The starting design is a 92-residue helical minibinder that sits against a DUF7344 domain-containing protein from Halobacteria, using mainly its second and fourth helices.

Target sequence: MTSSSPPSDSAVLSPLSLDTVLELLANQRRRFALYSLLTADGSSVEFEPLIEDVATLEAALTEDALTRERYQDVAADLYQWHLPVLDDVGIIDYDPRQDLIRVFEDSCLRKWTLRVQQDEFL

Starting design: NKKIEKYLEKKFKKRFEELEEKRKKEKKDSKDEYFERAEELYEKLKKFKKLKKKFSEENLPEIVELIEEIGEKSIFIAKLIFQILIRVLENQ

Folding the sequences together gives this model.
């Protein structure tokens, strides 16, 4: 029988360092993804609603027309780059078979993302 | 403004709960439907930015109606816009 004795600290996930949080926030498209992911009411987010949120915000804030080409660029960039980055640092778990993104709590990331969101949309 | 803020917070708390319940019952959209909704949301966000720049008690009802319209399409975007509205009201 496999003995499982997780320490109490493992139930509180390892917090991200400030350097990691700031690096995650240094990219505008990744910020928009984080705003959507961290606002989701459940622990899971689907990929298509995430694309919608990011593409809409990006178009509105950059004042560029929303074209199908731009929408598809957002989808490809999120799938190929930003979701893997977020998965690698451990704040999401993305299963492409199920098209679901599970989001994990990190108080440092949440705090700084909310502060940046306030400045970005003023 | 504090009376207006309290009224809006109560109204939209209830409204967002209703919209979240409605969304749980809806079928999953196609990729074309997501893109079309994103186009509509983009146009509504442009209107919101214009109204926010010229914010007044006179255009507040129009902003509230716009948040309602956005909420029918995206609860996330509507919540974001509502938070911005509350901060505008607090800074009066």

On the binder's second helix, Lys31, Tyr34, Arg37 and Leu41 face an acidic patch around target Glu48 and Glu52, while Asp32 and Phe35 meet target Arg68. Further along, binder Tyr42 lies against target Ala59, Ala60 and the loop that follows. The fourth helix sets Phe76, Ile77, Leu80 and Ile84 on a more hydrophobic surface that includes target Leu57 and Phe121. All structures and outcomes here are predictions, with no affinity measurements behind them.

Trial 1 makes K52I, and predicted binding is improved over the start. Binder Lys52 hydrogen-bonds to the backbone of target Phe121, whereas isoleucine rests against target Leu122, and binder Leu45 now reaches Phe121. A nonpolar side chain plausibly suits this hydrophobic end of the target chain, although binder Tyr34 also gains hydrogen bonds to target Glu52 and Thr56. The edit is carried forward.

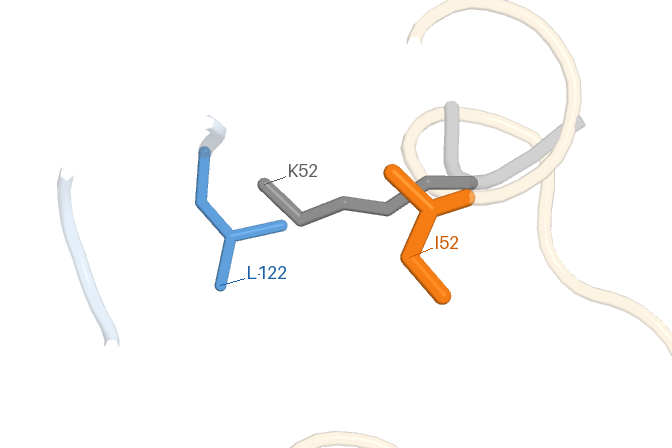
K52I beside target Leu122, with the old binder laid onto the new pose and the old side chain in gray, the new one in orange and target residues in blue. Dashes in these pictures mark polar contacts in a single prediction; the description keeps to bonds found in a majority of the models.

Trial 2, Y34L/I84Q, ranks far lower than the best design so far. Binder Tyr34 contacts target Glu52, Thr56, Leu66 and Tyr71, but leucine reaches only target Glu48 and cannot supply the tyrosine's hydrogen bonds. Binder Gln84 keeps the isoleucine's contact with target Leu122 but loses Phe121, and the pose shifts. Either edit could account for the decline.

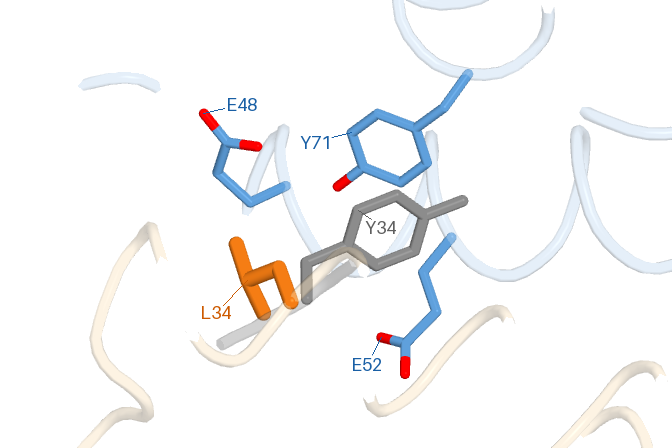
Y34L with target Glu48, Glu52 and Tyr71, the old binder superimposed on the new pose.

With R87K in trial 3, predicted binding is essentially unchanged. Arg87, on the binder's fourth helix, lies against target Gln118, while the lysine only grazes target Leu122 in a shifted pose. The Gln118 contact therefore seems dispensable, at least when the positive charge is preserved. Arginine is retained.

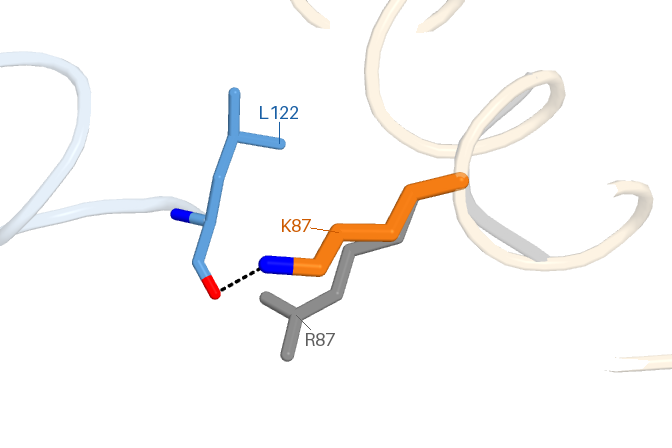
R87K near target Leu122, with the old binder overlaid on the new pose.

Trial 4 places R87L at the same site, and predicted affinity is lower. The leucine keeps contact with target Gln118 and adds Leu122, so lost local packing is not the explanation. Removing a positive charge near an acidic target may matter, as may the loss of binder Tyr34's hydrogen bonds to target Glu52 and Thr56.

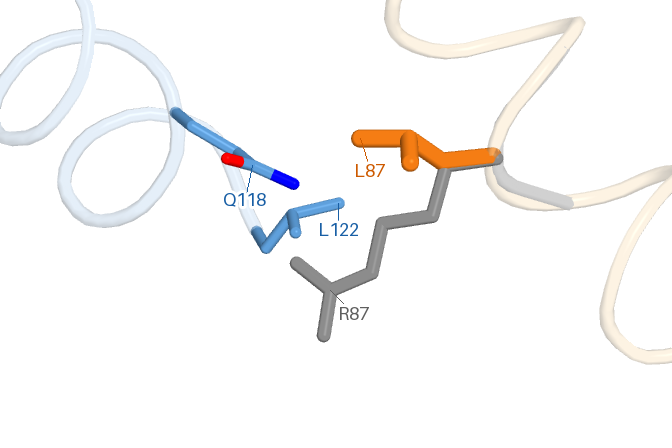
R87L with target Gln118 and Leu122, the old binder laid onto the new pose.

In trial 5, F35L/R37W is predicted to diminish binding sharply. Leucine at binder position 35 still meets target Leu66 and Arg68 but no longer reaches Tyr71. Tryptophan at binder position 37 gives up the arginine's salt bridge to target Glu52 and finds no stable partner. An aromatic contact and a charge pair disappear together, so their costs cannot be separated.

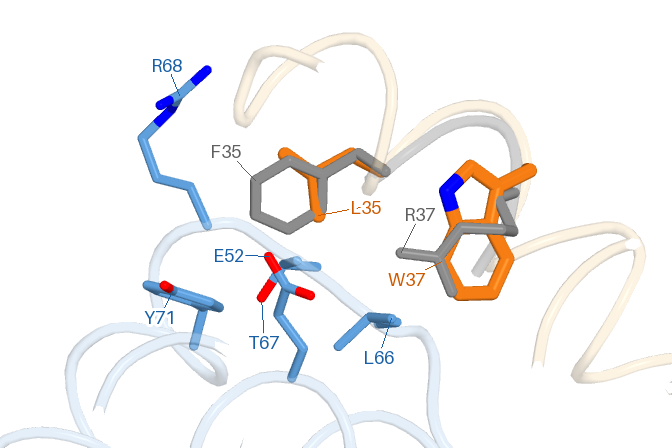
F35L/R37W with target Glu52, Leu66, Thr67, Arg68 and Tyr71.

Trial 6, R87Q, reduces predicted binding. Glutamine lies against target Gln118 just as arginine does, though binder Tyr42 loses its hold on target Glu63. Since lysine is tolerated here and both neutral replacements rank lower, positive charge appears to be the useful property at binder position 87, even without a salt bridge.

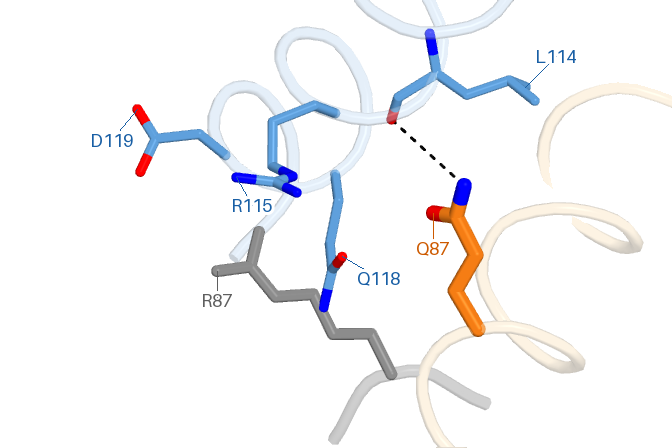
R87Q among target Leu114, Arg115, Gln118 and Asp119.

Trial 7 introduces D29L, which ranks higher than the best design so far. Neither aspartate nor leucine makes a lasting target contact from this binder loop. Nearby, binder Tyr34 trades its hydrogen bonds for packing against target Glu48 and Pro49, binder Arg37 settles against target Glu52, and the salt bridge from binder Lys28 to target Glu46 is lost. The benefit may come from removing a negative charge or altering the loop, but the contacts do not settle this. D29L is kept alongside K52I.

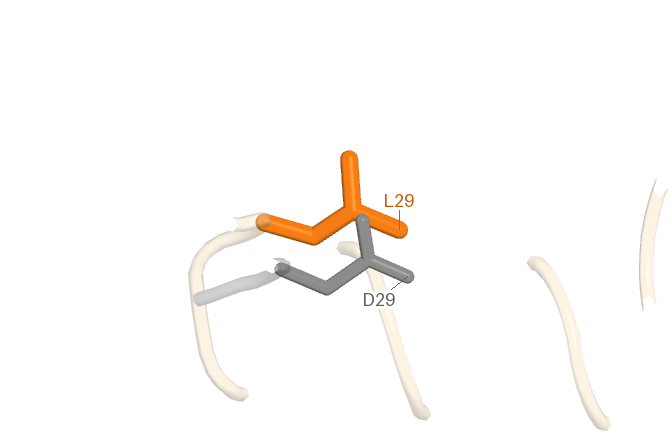
D29L with the old binder overlaid on the new pose and no target residue close enough to draw.

K31R, in trial 8, leaves predicted affinity about the same. Both side chains lie against target Glu48 from the binder's second helix, and arginine adds a salt bridge to it. Such a pair may gain little over the interactions each charge already makes with water. The edit is not adopted.

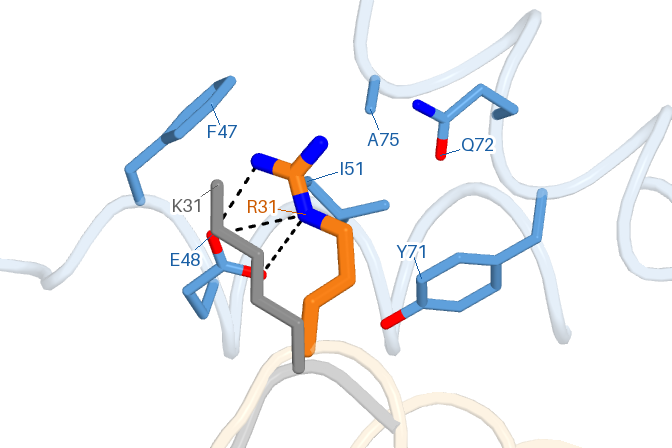
K31R with target Glu48 and surrounding residues, including Phe47, Ile51 and Tyr71.

Trial 9 combines Y42A/I81A and is predicted to boost binding. Binder Tyr42 spans target Ala59, Ala60, Ala65 and Leu66 and hydrogen-bonds to the backbone of Asp64, whereas alanine touches only Ala59. With the ring gone, binder Lys46 forms hydrogen bonds to the backbone of target Thr62 and Asp64, which suggests that a small residue gives the lysine access to this loop. Binder position 81 has no steady target contact before or after, but it could act through the binder's own packing, so the credit belongs to the pair. Both edits are carried forward.

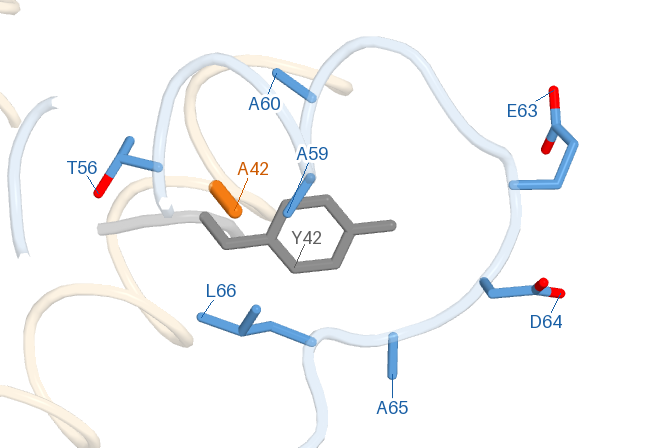
Y42A facing target Thr56, Ala59, Ala60 and the loop from Glu63 to Leu66.

Trial 10 makes R37E, and predicted binding is greatly reduced. Binder Arg37 both rests against target Glu52 and forms a salt bridge with it, while glutamate holds no target contact. Binder Tyr34 also leaves target Glu48 and Pro49. The likely cause is that an attraction has been replaced by a like charge beside an acidic patch.

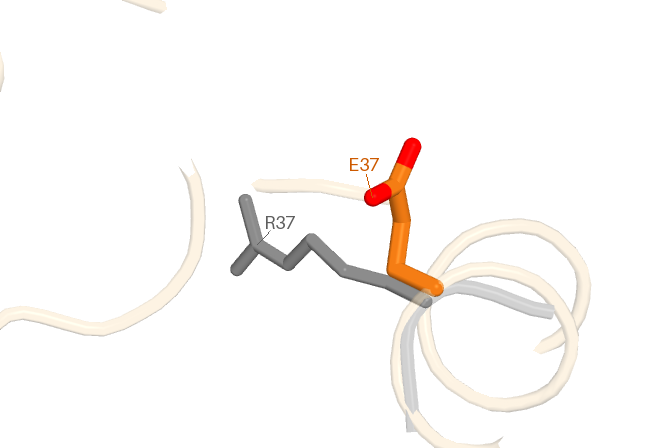
R37E with the old binder superimposed on the new pose and no target residue near enough to show.

For L41K/I77K in trial 11, predicted affinity is much lower. Binder Leu41 and Ile77 both contact target Thr56, and Ile77 also covers target Leu57. The lysines form salt bridges, from position 41 to target Glu52 and from position 77 to target Asp53, while binder Gln83 loses its hydrogen bond to target Gln117. The new charge pairs probably fail to repay the cost of partly burying charged groups, though neither edit is tested alone.

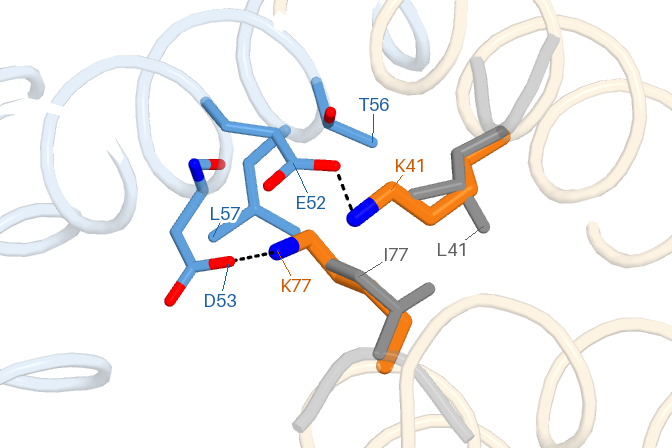
L41K/I77K with target Glu52, Asp53, Thr56 and Leu57.

Trial 12, Y34K/A42Y, ranks lower than the best design so far. Lysine at binder position 34 retains contact with target Glu48 but not with Pro49 or Glu52. The restored binder Tyr42 regains its contacts along the target loop, and binder Lys46 loses its hydrogen bond to target Thr62. This fits competition between the ring and Lys46, although reduced packing at position 34 could also be responsible.

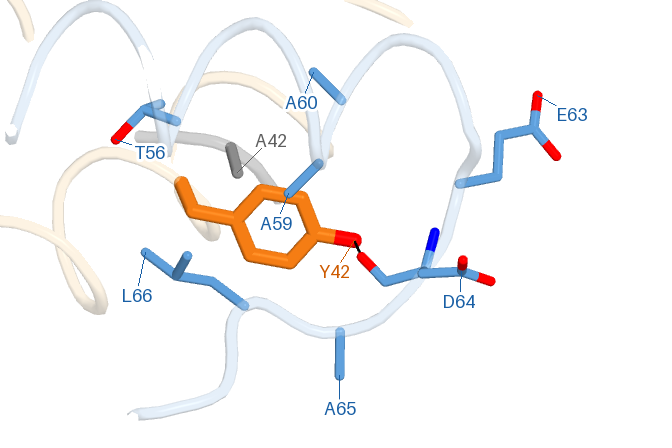
A42Y beside target Thr56, Ala59, Ala60 and residues Glu63 to Leu66.

In trial 13, A42I/Q83S is predicted to diminish binding. Isoleucine extends the contacts of binder position 42 from target Ala59 to Ala60 and Leu66, and serine preserves the glutamine's hydrogen bond to target Gln117. These local contacts do not explain the result. Added bulk may change how the second helix sits, since binder Lys31 and Tyr34 both lose packing against target Glu48, but the shorter side chain at binder position 83 may also contribute.

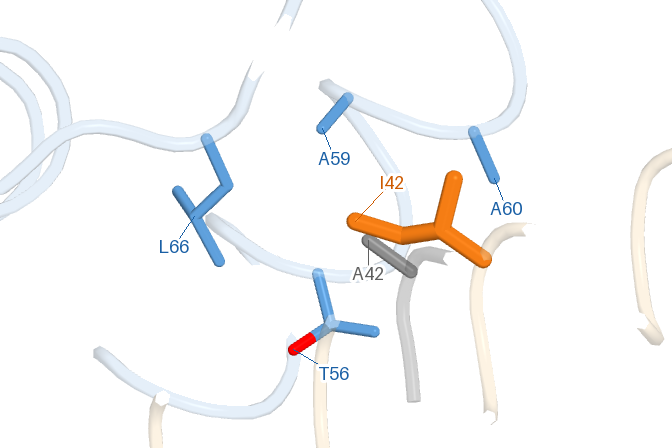
A42I with target Thr56, Ala59, Ala60 and Leu66.

Trial 14 tests F35Y, with no appreciable change in predicted binding. The binder's ring still lies across target Leu66, Thr67, Arg68 and Tyr71, and the tyrosine adds hydrogen bonds to the backbone of Leu66 and Arg68. These may simply replace bonds to water. Phenylalanine stays in the design.

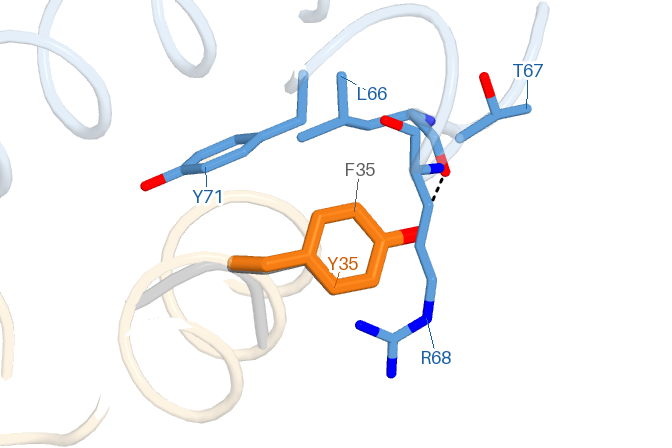
F35Y against target Leu66, Thr67, Arg68 and Tyr71.

With R37Q in trial 15, predicted affinity is lower. Glutamine is polar but uncharged, and it keeps neither the salt bridge nor the packing that binder Arg37 has with target Glu52. The penalty is smaller than for glutamate, consistent with losing an attraction without adding a repulsion.

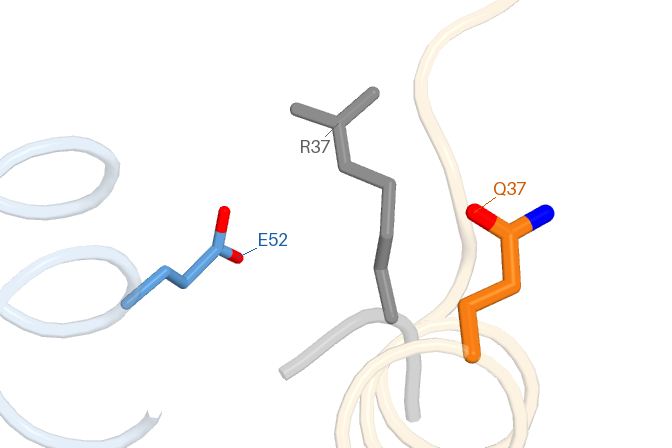
R37Q near target Glu52.

Trial 16, Y34R/E39K, ranks about level with the best design so far. Arginine at binder position 34 reproduces the tyrosine's contacts with target Glu48, Pro49 and Glu52 and adds a salt bridge to Glu52. Binder Lys39 rests on target Leu66, which the glutamate only brushes. Arginine's flat end group may stand in for the ring, although the two edits could also offset each other. Neither is kept.

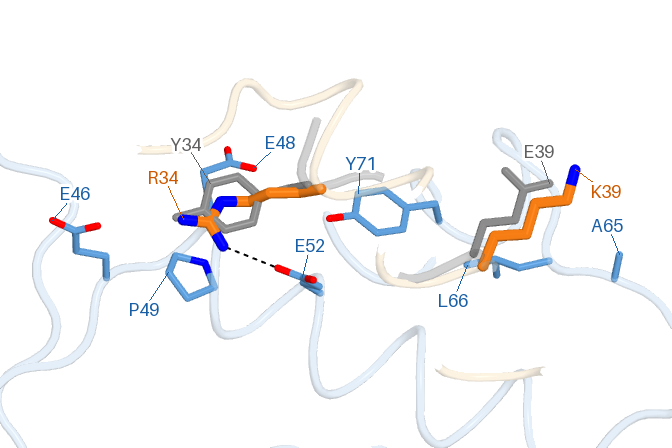
Y34R/E39K with target residues including Glu48, Pro49, Glu52 and Leu66.

Trial 17 makes R37H, and predicted binding is strongly reduced. Histidine is shorter than arginine and mostly neutral, and it makes no lasting contact with target Glu52 or its neighbours. Every replacement tried at binder position 37 loses this salt bridge, which points to it as the shared cause. The contacts do not show why histidine fares worse than glutamine.

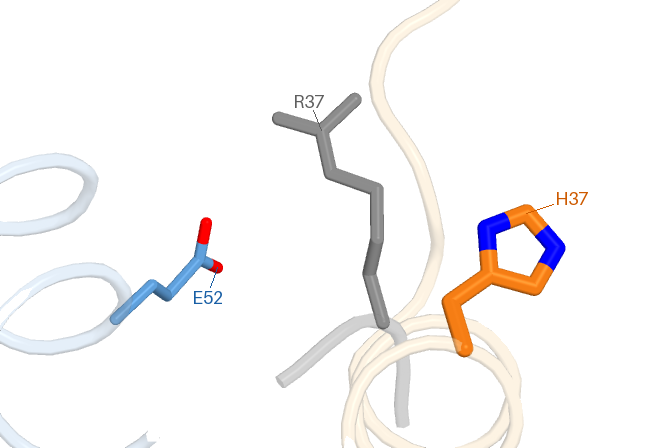
R37H beside target Glu52.

D32W, in trial 18, leaves predicted binding effectively unchanged. Binder Asp32 forms a salt bridge with target Arg68, and tryptophan lies against the same residue instead. Aromatic rings can interact favorably with arginine, so one kind of contact may be substituting for another. Aspartate is retained.

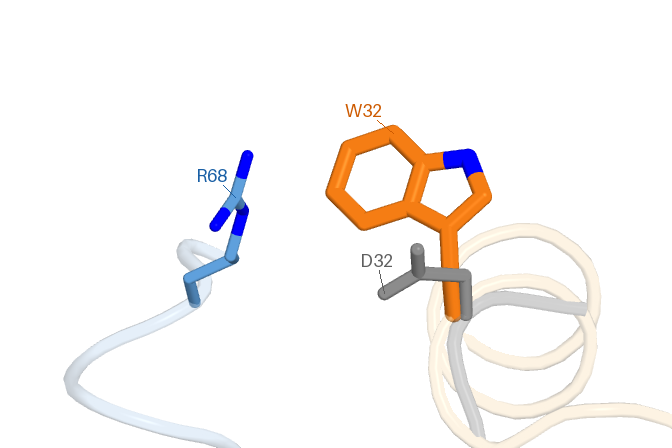
D32W next to target Arg68.

Trial 19 pairs F35E/L80Y, and predicted affinity stays about the same. Glutamate at binder position 35 loses target Leu66 and Thr67 but keeps Arg68 and Tyr71, forming a salt bridge with the arginine. Tyrosine at binder position 80 adds target Tyr35 and Leu57 to the leucine's contacts with target Gln117 and Phe121. Each edit may be neutral, or a gain at one site may hide a loss at the other. The pair is not carried forward.

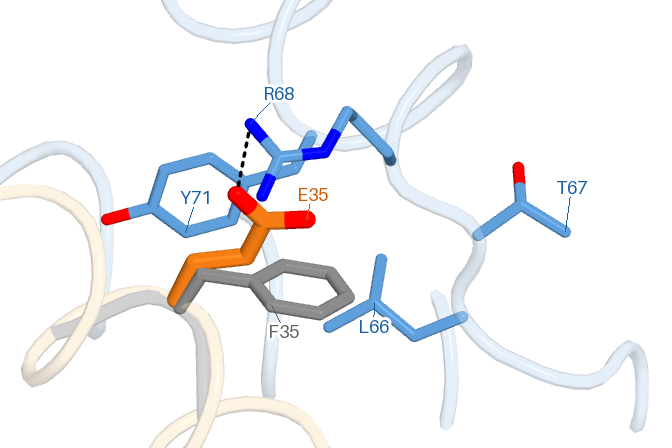
F35E with target Leu66, Thr67, Arg68 and Tyr71.

The best design overall is that of trial 9, which carries D29L/Y42A/K52I/I81A. It ranks far higher than the start, and its interface is predicted with confidence.

Final design: NKKIEKYLEKKFKKRFEELEEKRKKEKKLSKDEYFERAEELAEKLKKFKKLIKKFSEENLPEIVELIEEIGEKSIFIAKLAFQILIRVLENQ

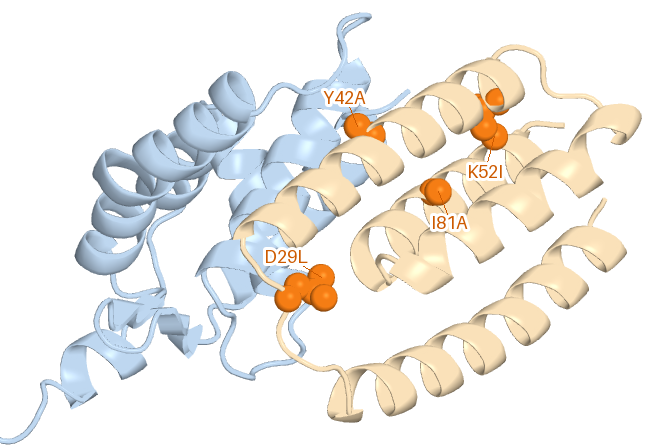
The whole final complex, with the target in pale blue, the binder in pale orange and the side chains that differ from the start as orange spheres.

The predictions favor a binder that brings positive charge to this target's acidic patch and nonpolar side chains to the surface around target Thr56, Leu57 and Phe121. The clearest preference is for arginine at binder position 37, paired with target Glu52. Binder position 87 also favors a positive residue, either arginine or lysine. Paired edits suggest that binder position 34 needs a side chain broad enough to cover target Glu48, Pro49 and Glu52, as tyrosine and arginine do, and that binder positions 41, 77 and 84 are best kept hydrophobic. Binder Phe76 and Leu80 complete that nonpolar face, though Phe76 is never varied.

The best design also has a small residue at binder position 42, with Lys46 reaching the backbone of the target loop, and alanine at position 81, whose separate effect is unknown. Leucine is favored over aspartate at binder position 29 and isoleucine over lysine at 52, although neither holds a steady target contact in the final model. Binder positions 31, 32 and 35 accept some alternatives without predicted gain. The changes to avoid are replacing Arg37, neutralizing position 87 and, on the evidence of paired edits, enlarging position 42 or putting lysines at 41 and 77, even where they form new salt bridges.